Side-chain swaps in an antibody designed against CSL4

The starting design was an antibody Fv that sat across several strands and adjoining loops of the exosome complex component CSL4 homolog (exos-1) from Caenorhabditis elegans. All structures and outcomes here were predicted by computer, and none was tested experimentally.

Target sequence: MLAETLVAPGDKVLDAIGEYRMGKGLYEANRRIFASVAGFVNVYGFRDKSDNLVQVIEVRRSEDQLDNELLPFHGAIVTAKVMAVGLRFAKCDIISIGDKVYKKRFSALLPKKKLRPLEPELSEPFKNFVRPNDYILAKVCEDAEIKDKFVLSIAEDELGVVLCRGRFGEPMQKVDWNTVVSTRTGKTEPRKMAKVPQKCTLPTQSVA

Starting antibody: VH: EVQLVQSGAEVKKPGESLKISCKASGYSFTSYWIGWVRQMPGKGLEWMGIIYPGDSDTNYAGKFKDQVTISADKSISTAYLQWSSLKASDTAMYYCARFYDTVYGYFDLWGQGTLVTVSS VL: DIQMTQSPSSLSASVGDRVTITCRASQSIDSYLNWYQQKPGKAPKLLIYDASSLQSGVPSRFSGSGSGTDFTFTISSLQPEDIATYYCQQSYSTPYTFGQGTKVEIK

Predicted starting complex, target first:
Amino acid sequence: MLAETLVAPGDKVLDAIGEYRMGKGLYEANRRIFASVAGFVNVYGFRDKSDNLVQVIEVRRSEDQLDNELLPFHGAIVTAKVMAVGLRFAKCDIISIGDKVYKKRFSALLPKKKLRPLEPELSEPFKNFVRPNDYILAKVCEDAEIKDKFVLSIAEDELGVVLCRGRFGEPMQKVDWNTVVSTRTGKTEPRKMAKVPQKCTLPTQSVA
Amino acid sequence: EVQLVQSGAEVKKPGESLKISCKASGYSFTSYWIGWVRQMPGKGLEWMGIIYPGDSDTNYAGKFKDQVTISADKSISTAYLQWSSLKASDTAMYYCARFYDTVYGYFDLWGQGTLVTVSS
Amino acid sequence: DIQMTQSPSSLSASVGDRVTITCRASQSIDSYLNWYQQKPGKAPKLLIYDASSLQSGVPSRFSGSGSGTDFTFTISSLQPEDIATYYCQQSYSTPYTFGQGTKVEIK
Repeated sequence: MLAETLVAPGDKVLDAIGEYRMGKGLYEANRRIFASVAGFVNVYGFRDKSDNLVQVIEVRRSEDQLDNELLPFHGAIVTAKVMAVGLRFAKCDIISIGDKVYKKRFSALLPKKKLRPLEPELSEPFKNFVRPNDYILAKVCEDAEIKDKFVLSIAEDELGVVLCRGRFGEPMQKVDWNTVVSTRTGKTEPRKMAKVPQKCTLPTQSVA
Repeated sequence: EVQLVQSGAEVKKPGESLKISCKASGYSFTSYWIGWVRQMPGKGLEWMGIIYPGDSDTNYAGKFKDQVTISADKSISTAYLQWSSLKASDTAMYYCARFYDTVYGYFDLWGQGTLVTVSS
Repeated sequence: DIQMTQSPSSLSASVGDRVTITCRASQSIDSYLNWYQQKPGKAPKLLIYDASSLQSGVPSRFSGSGSGTDFTFTISSLQPEDIATYYCQQSYSTPYTFGQGTKVEIK
């Protein structure tokens, strides 16, 4: 877990780097990823030169905190924790912007209409997308009806759940973009998972 | 006039089925949630569950899930609360209420209540 | 589920008295708290939403405050028509649970 997962030097963080870019506080040995410093596991995102969302996993010490002067802004990619799920909104806390973790959390709303693109009437339960205690990558956005709260979107394929736990507090593993599996029970749960962008392919260079 | 009008009082025996109604008028029925609230004799209010008539999305409190069915018929602007098999413990006043759900959710319009008596 | 605990369960006060009712949530609910009034034999009526926002048509003697877990409802000067049971309700997380109620009576 991001803010709740403490590691020591030499602890295994991942079985493989997989789809993440390796950030600070990590090293690779025998195809596995280990902490090189004591700290907390964090995942953050940013857009590269080709507008692809890059997800970075790192280990941070607690002293690498952002002060209160930098607010979340429109278009920013943030890491947020889902605190509660209501009828049309999930209540979230913004915990970081890019690689900078806030000292305090900012309250935000994730509207049901911001879970997927182009779904004017959603019939699926909110819980098929996110659940309390999930960590999500989200974009800060505007909403015409919501003026006094930060508003989040996970509608883009690269946004969504990045870390979650099952009903017994166990880590969940991604099966696909809509499904996680319990490492303890083998049972699946629906989620809207953040898709990690593939390597850029070369542009099409021929016309047929 | 904006209002919710509920069906009349019911006297039933344990094991019988029952479906009570809540008819909305004066507003767009499919644009607001309708919730059901139980009040047992001499007791407080209990949130039972809620439906969005536009797409039939429902949400139940755990103790009422699988005990009741909440439904709506948007052609006649009516919400329903239904039991397949009543228990004596189902004796209560039942309110329907419109849930105003923007950022801040609350019940802003209430029906007059339907008294259900289940005698053993 | 979030449990809502009201205190006191009942009270008696004189006309003109300041009446205070508290509501405690089992976890933080930010400001997502409503207050309802239910007069004997009647359906509930919304008084306050979002902890402190007064519903249209509700007299200004009613007020609410608080955030997080601890909330307060106040009647600044109790009137005879305020005899009722008052309920808090959280709208933070489904199910949107009510407090057990506080019965207010005139001495």

H: and L: mark the antibody's heavy and light chains, and unprefixed residues belong to the target. Numbering runs sequentially along each chain and follows no antibody scheme.

Target Leu87 lay among H:Trp33, H:Ile50, H:Asn59, H:Phe99, L:Thr94 and L:Tyr96. Its neighbour Arg88 met H:Tyr52 and H:Asp101, while Lys91 rested against L:Tyr32 and L:Tyr92 and hydrogen-bonded to the CDR-L3 backbone.

The first mutant combined H:isoleucine 50 to phenylalanine, H:aspartate 101 to glutamine and L:tyrosine 92 to phenylalanine. Predicted affinity fell. The original residues had touched Leu87, Arg88, Ala84 and Lys91, but the mutant could not be placed reliably, leaving the cause open.

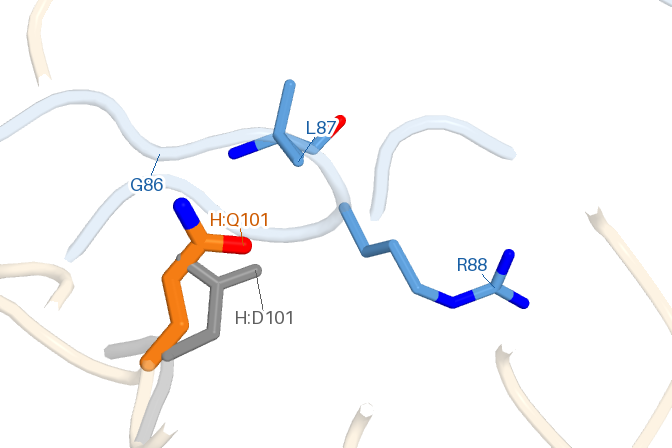
H:aspartate 101 to glutamine near Gly86, Leu87 and Arg88, with the old side chain overlaid in gray, the new one in orange and target residues in blue. Here and below, any dashes link polar atoms that lie close in one sampled model; the text goes by what most predictions agree on, which may be fewer bonds.

Swapping H:tryptophan 33 to tyrosine, L:tyrosine 92 to histidine and L:threonine 94 to glutamine also gave a poorer predicted binder. Two swaps altered the lining around Leu87 and may have loosened it, though no dependable structure confirmed this. The starting design remained the baseline.

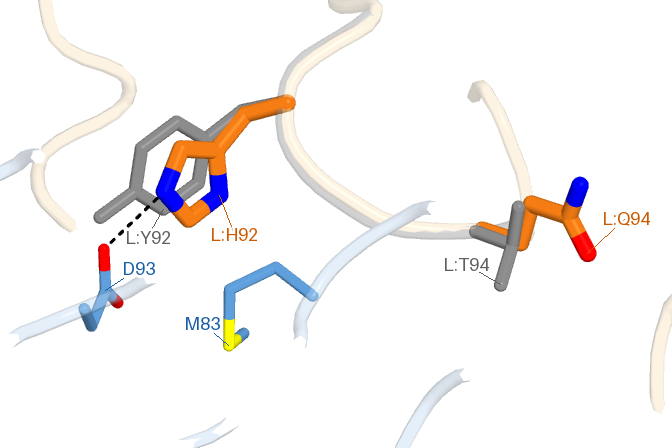
L:tyrosine 92 to histidine and L:threonine 94 to glutamine, overlaid near Met83 and Asp93.

With H:threonine 102 to serine, H:valine 103 to tyrosine and L:aspartate 50 to alanine, the modelled interface improved. H:Tyr103 kept valine's contact with Leu109 and reached Lys149 in place of Ile146. H:Ser102 still only grazed Phe89, and L:Ala50 made no lasting contact. Elsewhere, L:Thr94 gained a hydrogen bond to the Val85 backbone, while bonds to Asp148 and Lys91 were lost. The larger ring plausibly helped, but its effect was not isolated. This mutant became the baseline.

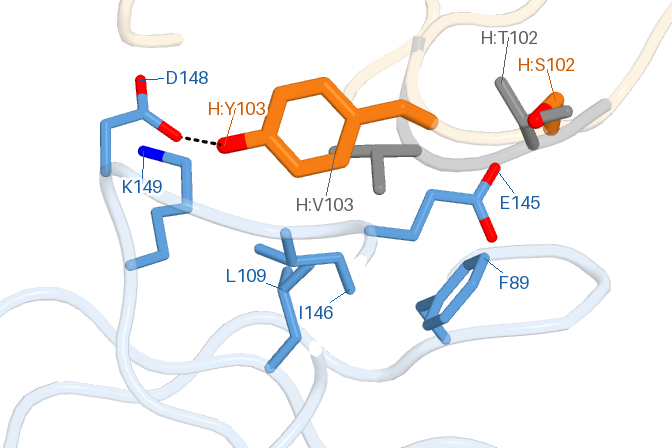
H:valine 103 to tyrosine and H:threonine 102 to serine beside Phe89, Leu109, Ile146 and Lys149.

Next came H:isoleucine 50 to leucine, H:aspartate 55 to leucine, L:tyrosine 92 to valine and L:threonine 94 to tyrosine. Predicted affinity fell sharply, and no reliable pose emerged. The small L:Thr94 had fitted closely against Val85, Gly86 and Leu87, so crowding by tyrosine was one possible cause.

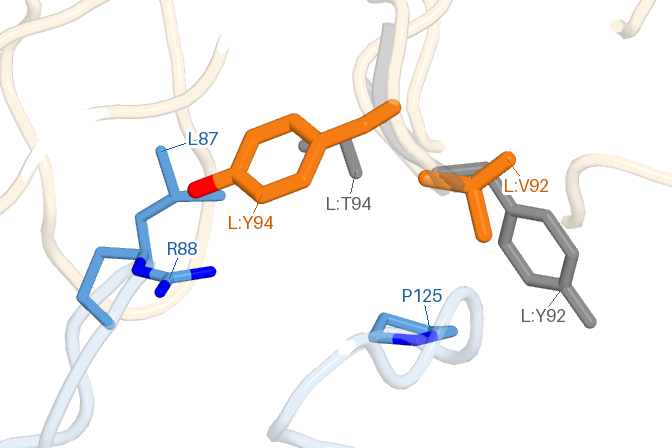
L:tyrosine 92 to valine and L:threonine 94 to tyrosine, overlaid near Leu87, Arg88 and Pro125.

Changing H:serine 102 to asparagine, L:aspartate 30 to serine and L:serine 91 to glutamate was predicted to be very damaging. The old residues had made little or no contact and the new pose was uncertain, so the contacts offered no explanation.

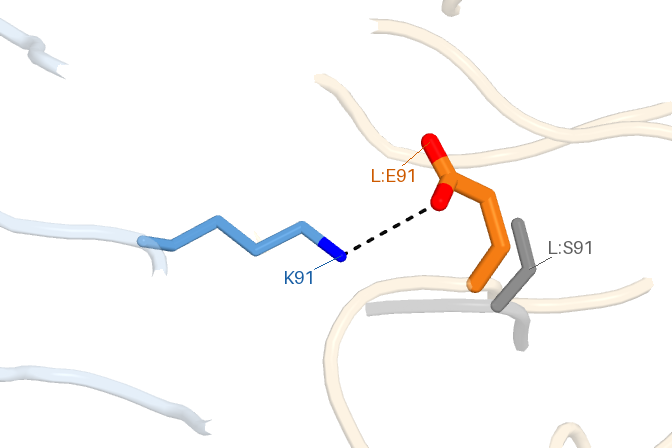
L:serine 91 to glutamate beside target Lys91.

The combination of H:serine 102 to aspartate, H:tyrosine 103 to glutamate and L:aspartate 30 to serine was predicted to be tolerated, with affinity about unchanged. None of the new residues held a contact, and the tyrosine's packing against Leu109 and Lys149 disappeared, suggesting that it was dispensable. The baseline was kept.

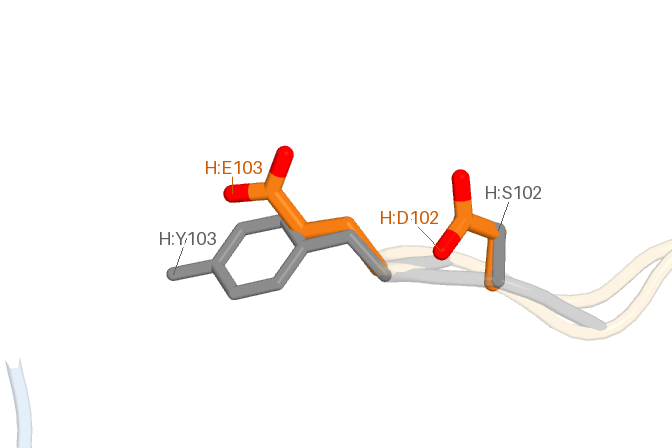
H:tyrosine 103 to glutamate and H:serine 102 to aspartate, overlaid with no target residue near enough to draw.

Another mutant carried H:serine 102 to tyrosine, H:tyrosine 103 to glycine, L:aspartate 30 to serine and L:serine 93 to aspartate. It was predicted to bind more tightly and became the baseline. In a shifted pose, H:Tyr102 lay against the hydrophobic Phe89 and Leu109, and H:Gly103 bonded backbone to backbone with Gly86. L:Asp93 traded serine's contact with Ala84 for a salt bridge to Lys127, and H:Asp101 gained hydrogen bonds to the Leu87 and Arg88 backbone. Together these apparently outweighed the loss of some Leu87 packing and of a salt bridge between H:Asp57 and Lys112.

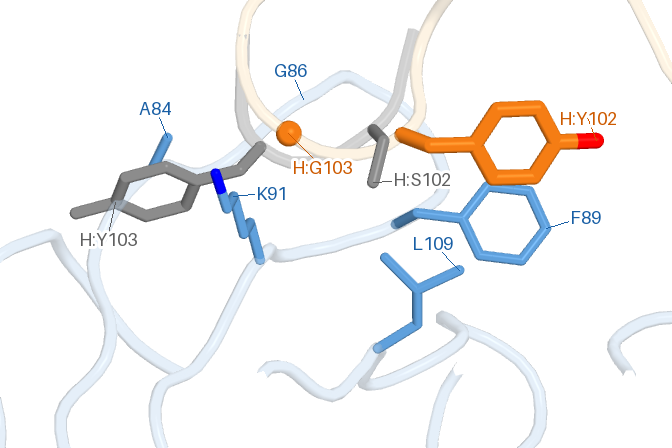
H:tyrosine 103 to glycine and H:serine 102 to tyrosine, overlaid near Gly86, Phe89 and Leu109.

After H:tyrosine 102 to isoleucine, H:glycine 103 to glutamate and L:glutamine 27 to glutamate, the modelled interface deteriorated greatly. No trustworthy pose remained. Losing the ring beside Phe89, or adding a side chain where glycine had approached Gly86, may have disturbed the fit.

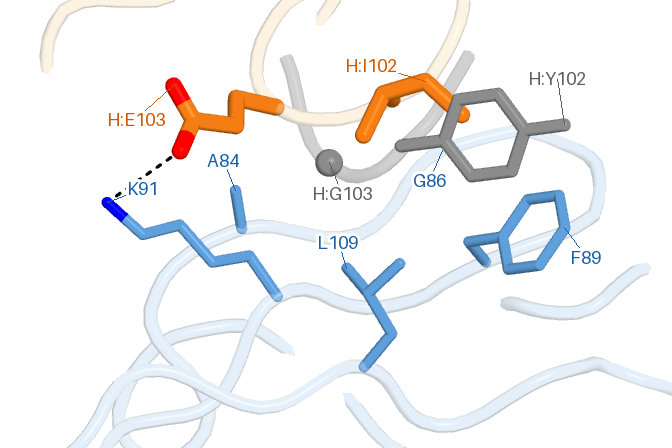
H:glycine 103 to glutamate and H:tyrosine 102 to isoleucine beside Gly86, Phe89 and Leu109.

A mutant with H:tyrosine 102 to asparagine, H:glycine 105 to asparagine and L:serine 28 to aspartate was predicted to bind far more weakly. Only the tyrosine had held steady contacts, so its packing was perhaps lost without compensation, though the new arrangement was unresolved.

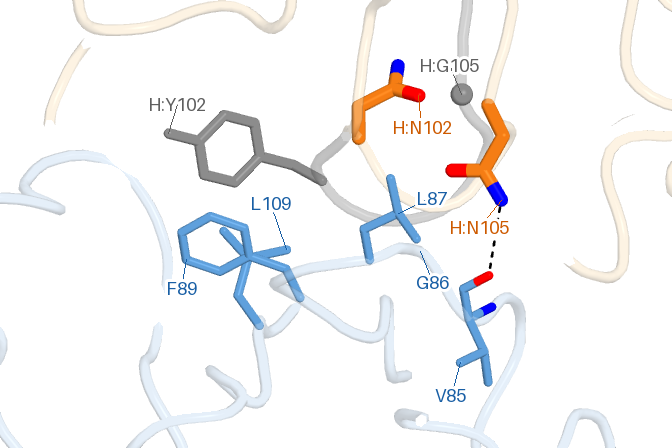
H:tyrosine 102 to asparagine and H:glycine 105 to asparagine near Leu87, Phe89 and Leu109.

The single swap H:aspartate 101 to glutamate made predicted affinity fall steeply, leaving no credible pose. Aspartate had hydrogen-bonded to the Leu87 and Arg88 backbone. Glutamate has the same charge but an extra methylene, which was probably too much length for this loop arrangement.

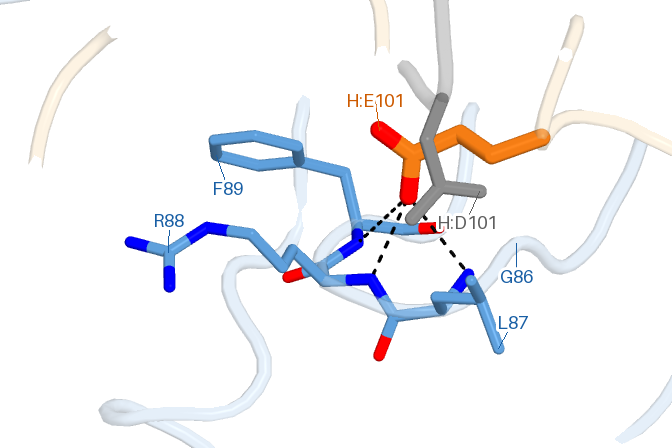
H:aspartate 101 to glutamate beside Gly86, Leu87, Arg88 and Phe89.

Together, H:tyrosine 102 to aspartate, H:glycine 103 to serine and L:aspartate 93 to glutamate produced a much poorer predicted binder. The Phe89 packing, Gly86 bond and Lys127 salt bridge were all at stake, and the structure was too uncertain to show which mattered. The baseline again stood.

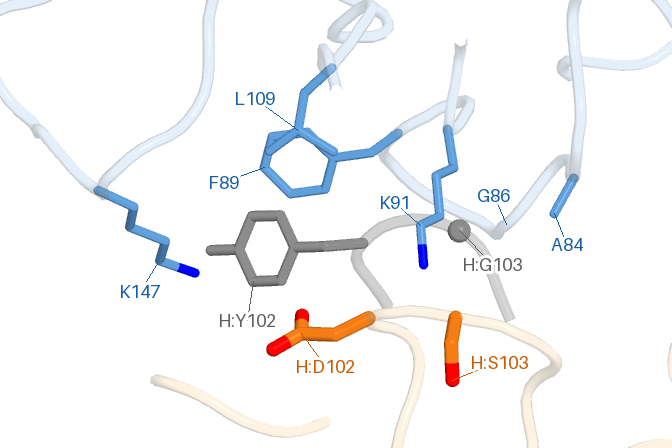
H:glycine 103 to serine and H:tyrosine 102 to aspartate near Gly86, Phe89 and Leu109.

The following mutant joined H:tyrosine 102 to asparagine, H:glycine 103 to tyrosine, H:glycine 105 to serine, H:leucine 109 to tyrosine and L:serine 91 to glutamate. Predicted affinity rose greatly, and all the swaps were carried forward. The pose shifted, and the old contacts of H:Tyr102 and H:Gly103 gave way to a network around Lys91. That lysine formed a salt bridge with L:Glu91 and hydrogen bonds with H:Ser105 and the backbones of H:Asn102 and H:Tyr103. H:Asn102 also bonded to Asp148, while H:Tyr103 lay against Lys91 and Ser107 and bonded to target Asp93.

H:Ile50, H:Asn59 and H:Phe99 regained Leu87 as H:Asp101 released it, and H:Tyr109 made no steady contact. Both H:Asn102 and L:Glu91 had appeared in much poorer predicted binders, so their value probably depended on their neighbours.

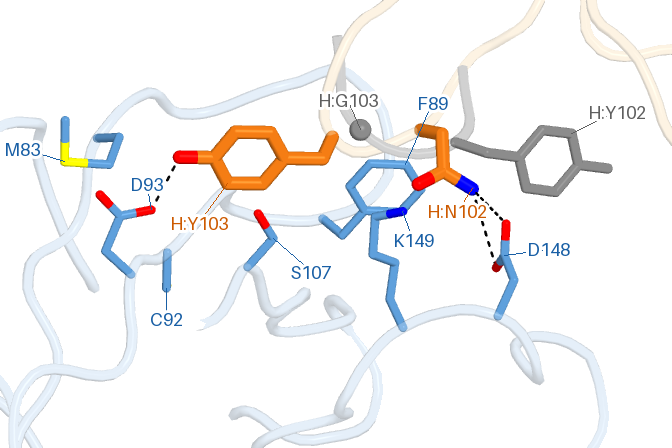
H:glycine 103 to tyrosine and H:tyrosine 102 to asparagine, overlaid near Asp93, Ser107 and Asp148.

With H:aspartate 101 to glutamate, L:serine 28 to aspartate, L:aspartate 93 to glutamate and L:tyrosine 96 to phenylalanine, the modelled interface improved slightly, giving a new baseline. H:Asp101 had by then touched only Phe89, whereas glutamate hydrogen-bonded to the backbone of Leu87, Arg88 and Phe89. The length that had been harmful earlier seemed to suit the shifted pose, although the gain could not be assigned to one swap. L:Phe96 stayed against Leu87, L:Glu93 lost the Lys127 salt bridge and L:Asp28 made no stable contact. H:Asn102 lost its backbone bond to Lys91.

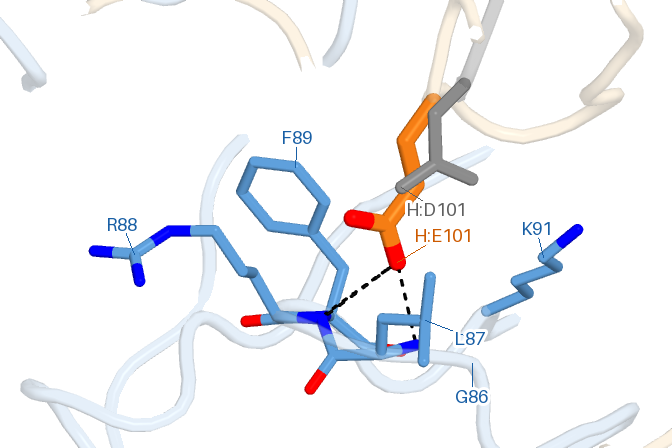
H:aspartate 101 to glutamate beside Leu87, Arg88, Phe89 and Lys91.

On its own, H:glutamate 101 to tyrosine was predicted to be severely damaging. The mutant had no reliable pose, and a bulky ring presumably could not replace a carboxylate bonded along the target's backbone.

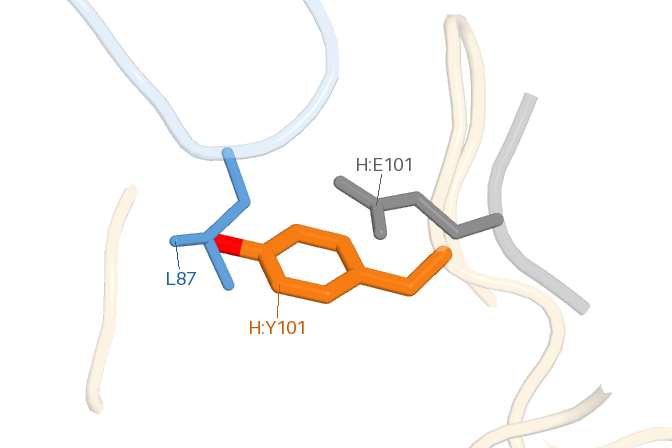
H:glutamate 101 to tyrosine, overlaid near Leu87.

The best design overall was therefore the baseline that carried H:Glu101 and L:Phe96, a far better predicted binder than the start, with a confidently modelled interface.

Final antibody: VH: EVQLVQSGAEVKKPGESLKISCKASGYSFTSYWIGWVRQMPGKGLEWMGIIYPGDSDTNYAGKFKDQVTISADKSISTAYLQWSSLKASDTAMYYCARFYENYYSYFDYWGQGTLVTVSS VL: DIQMTQSPSSLSASVGDRVTITCRASQDISSYLNWYQQKPGKAPKLLIYAASSLQSGVPSRFSGSGSGTDFTFTISSLQPEDIATYYCQQEYETPFTFGQGTKVEIK

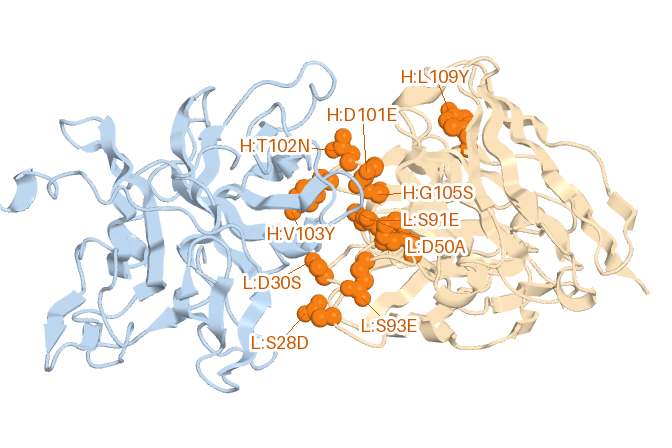
The final complex, with the target pale blue, the antibody pale orange and side chains that differ from the start as orange spheres.

Against this target, the predictions favored a largely hydrophobic pocket for Leu87, built from H:Trp33, H:Ile50, H:Asn59, H:Phe99, L:Thr94 and L:Phe96, with aromatic H:Tyr52 and acidic H:Asp55 beside Arg88. Around Lys91 they favored a combination of acidic L:Glu91, small polar H:Ser105 and the rings of H:Tyr103 and L:Tyr32, with H:Asn102 reaching Asp148. At heavy-chain position 101 they preferred a carboxylate whose length matched the pose. They argued against a bulky ring there, against combined swaps that disturbed L:Tyr92 and the Leu87 pocket, and against assuming that a swap would act the same way once its neighbours had changed.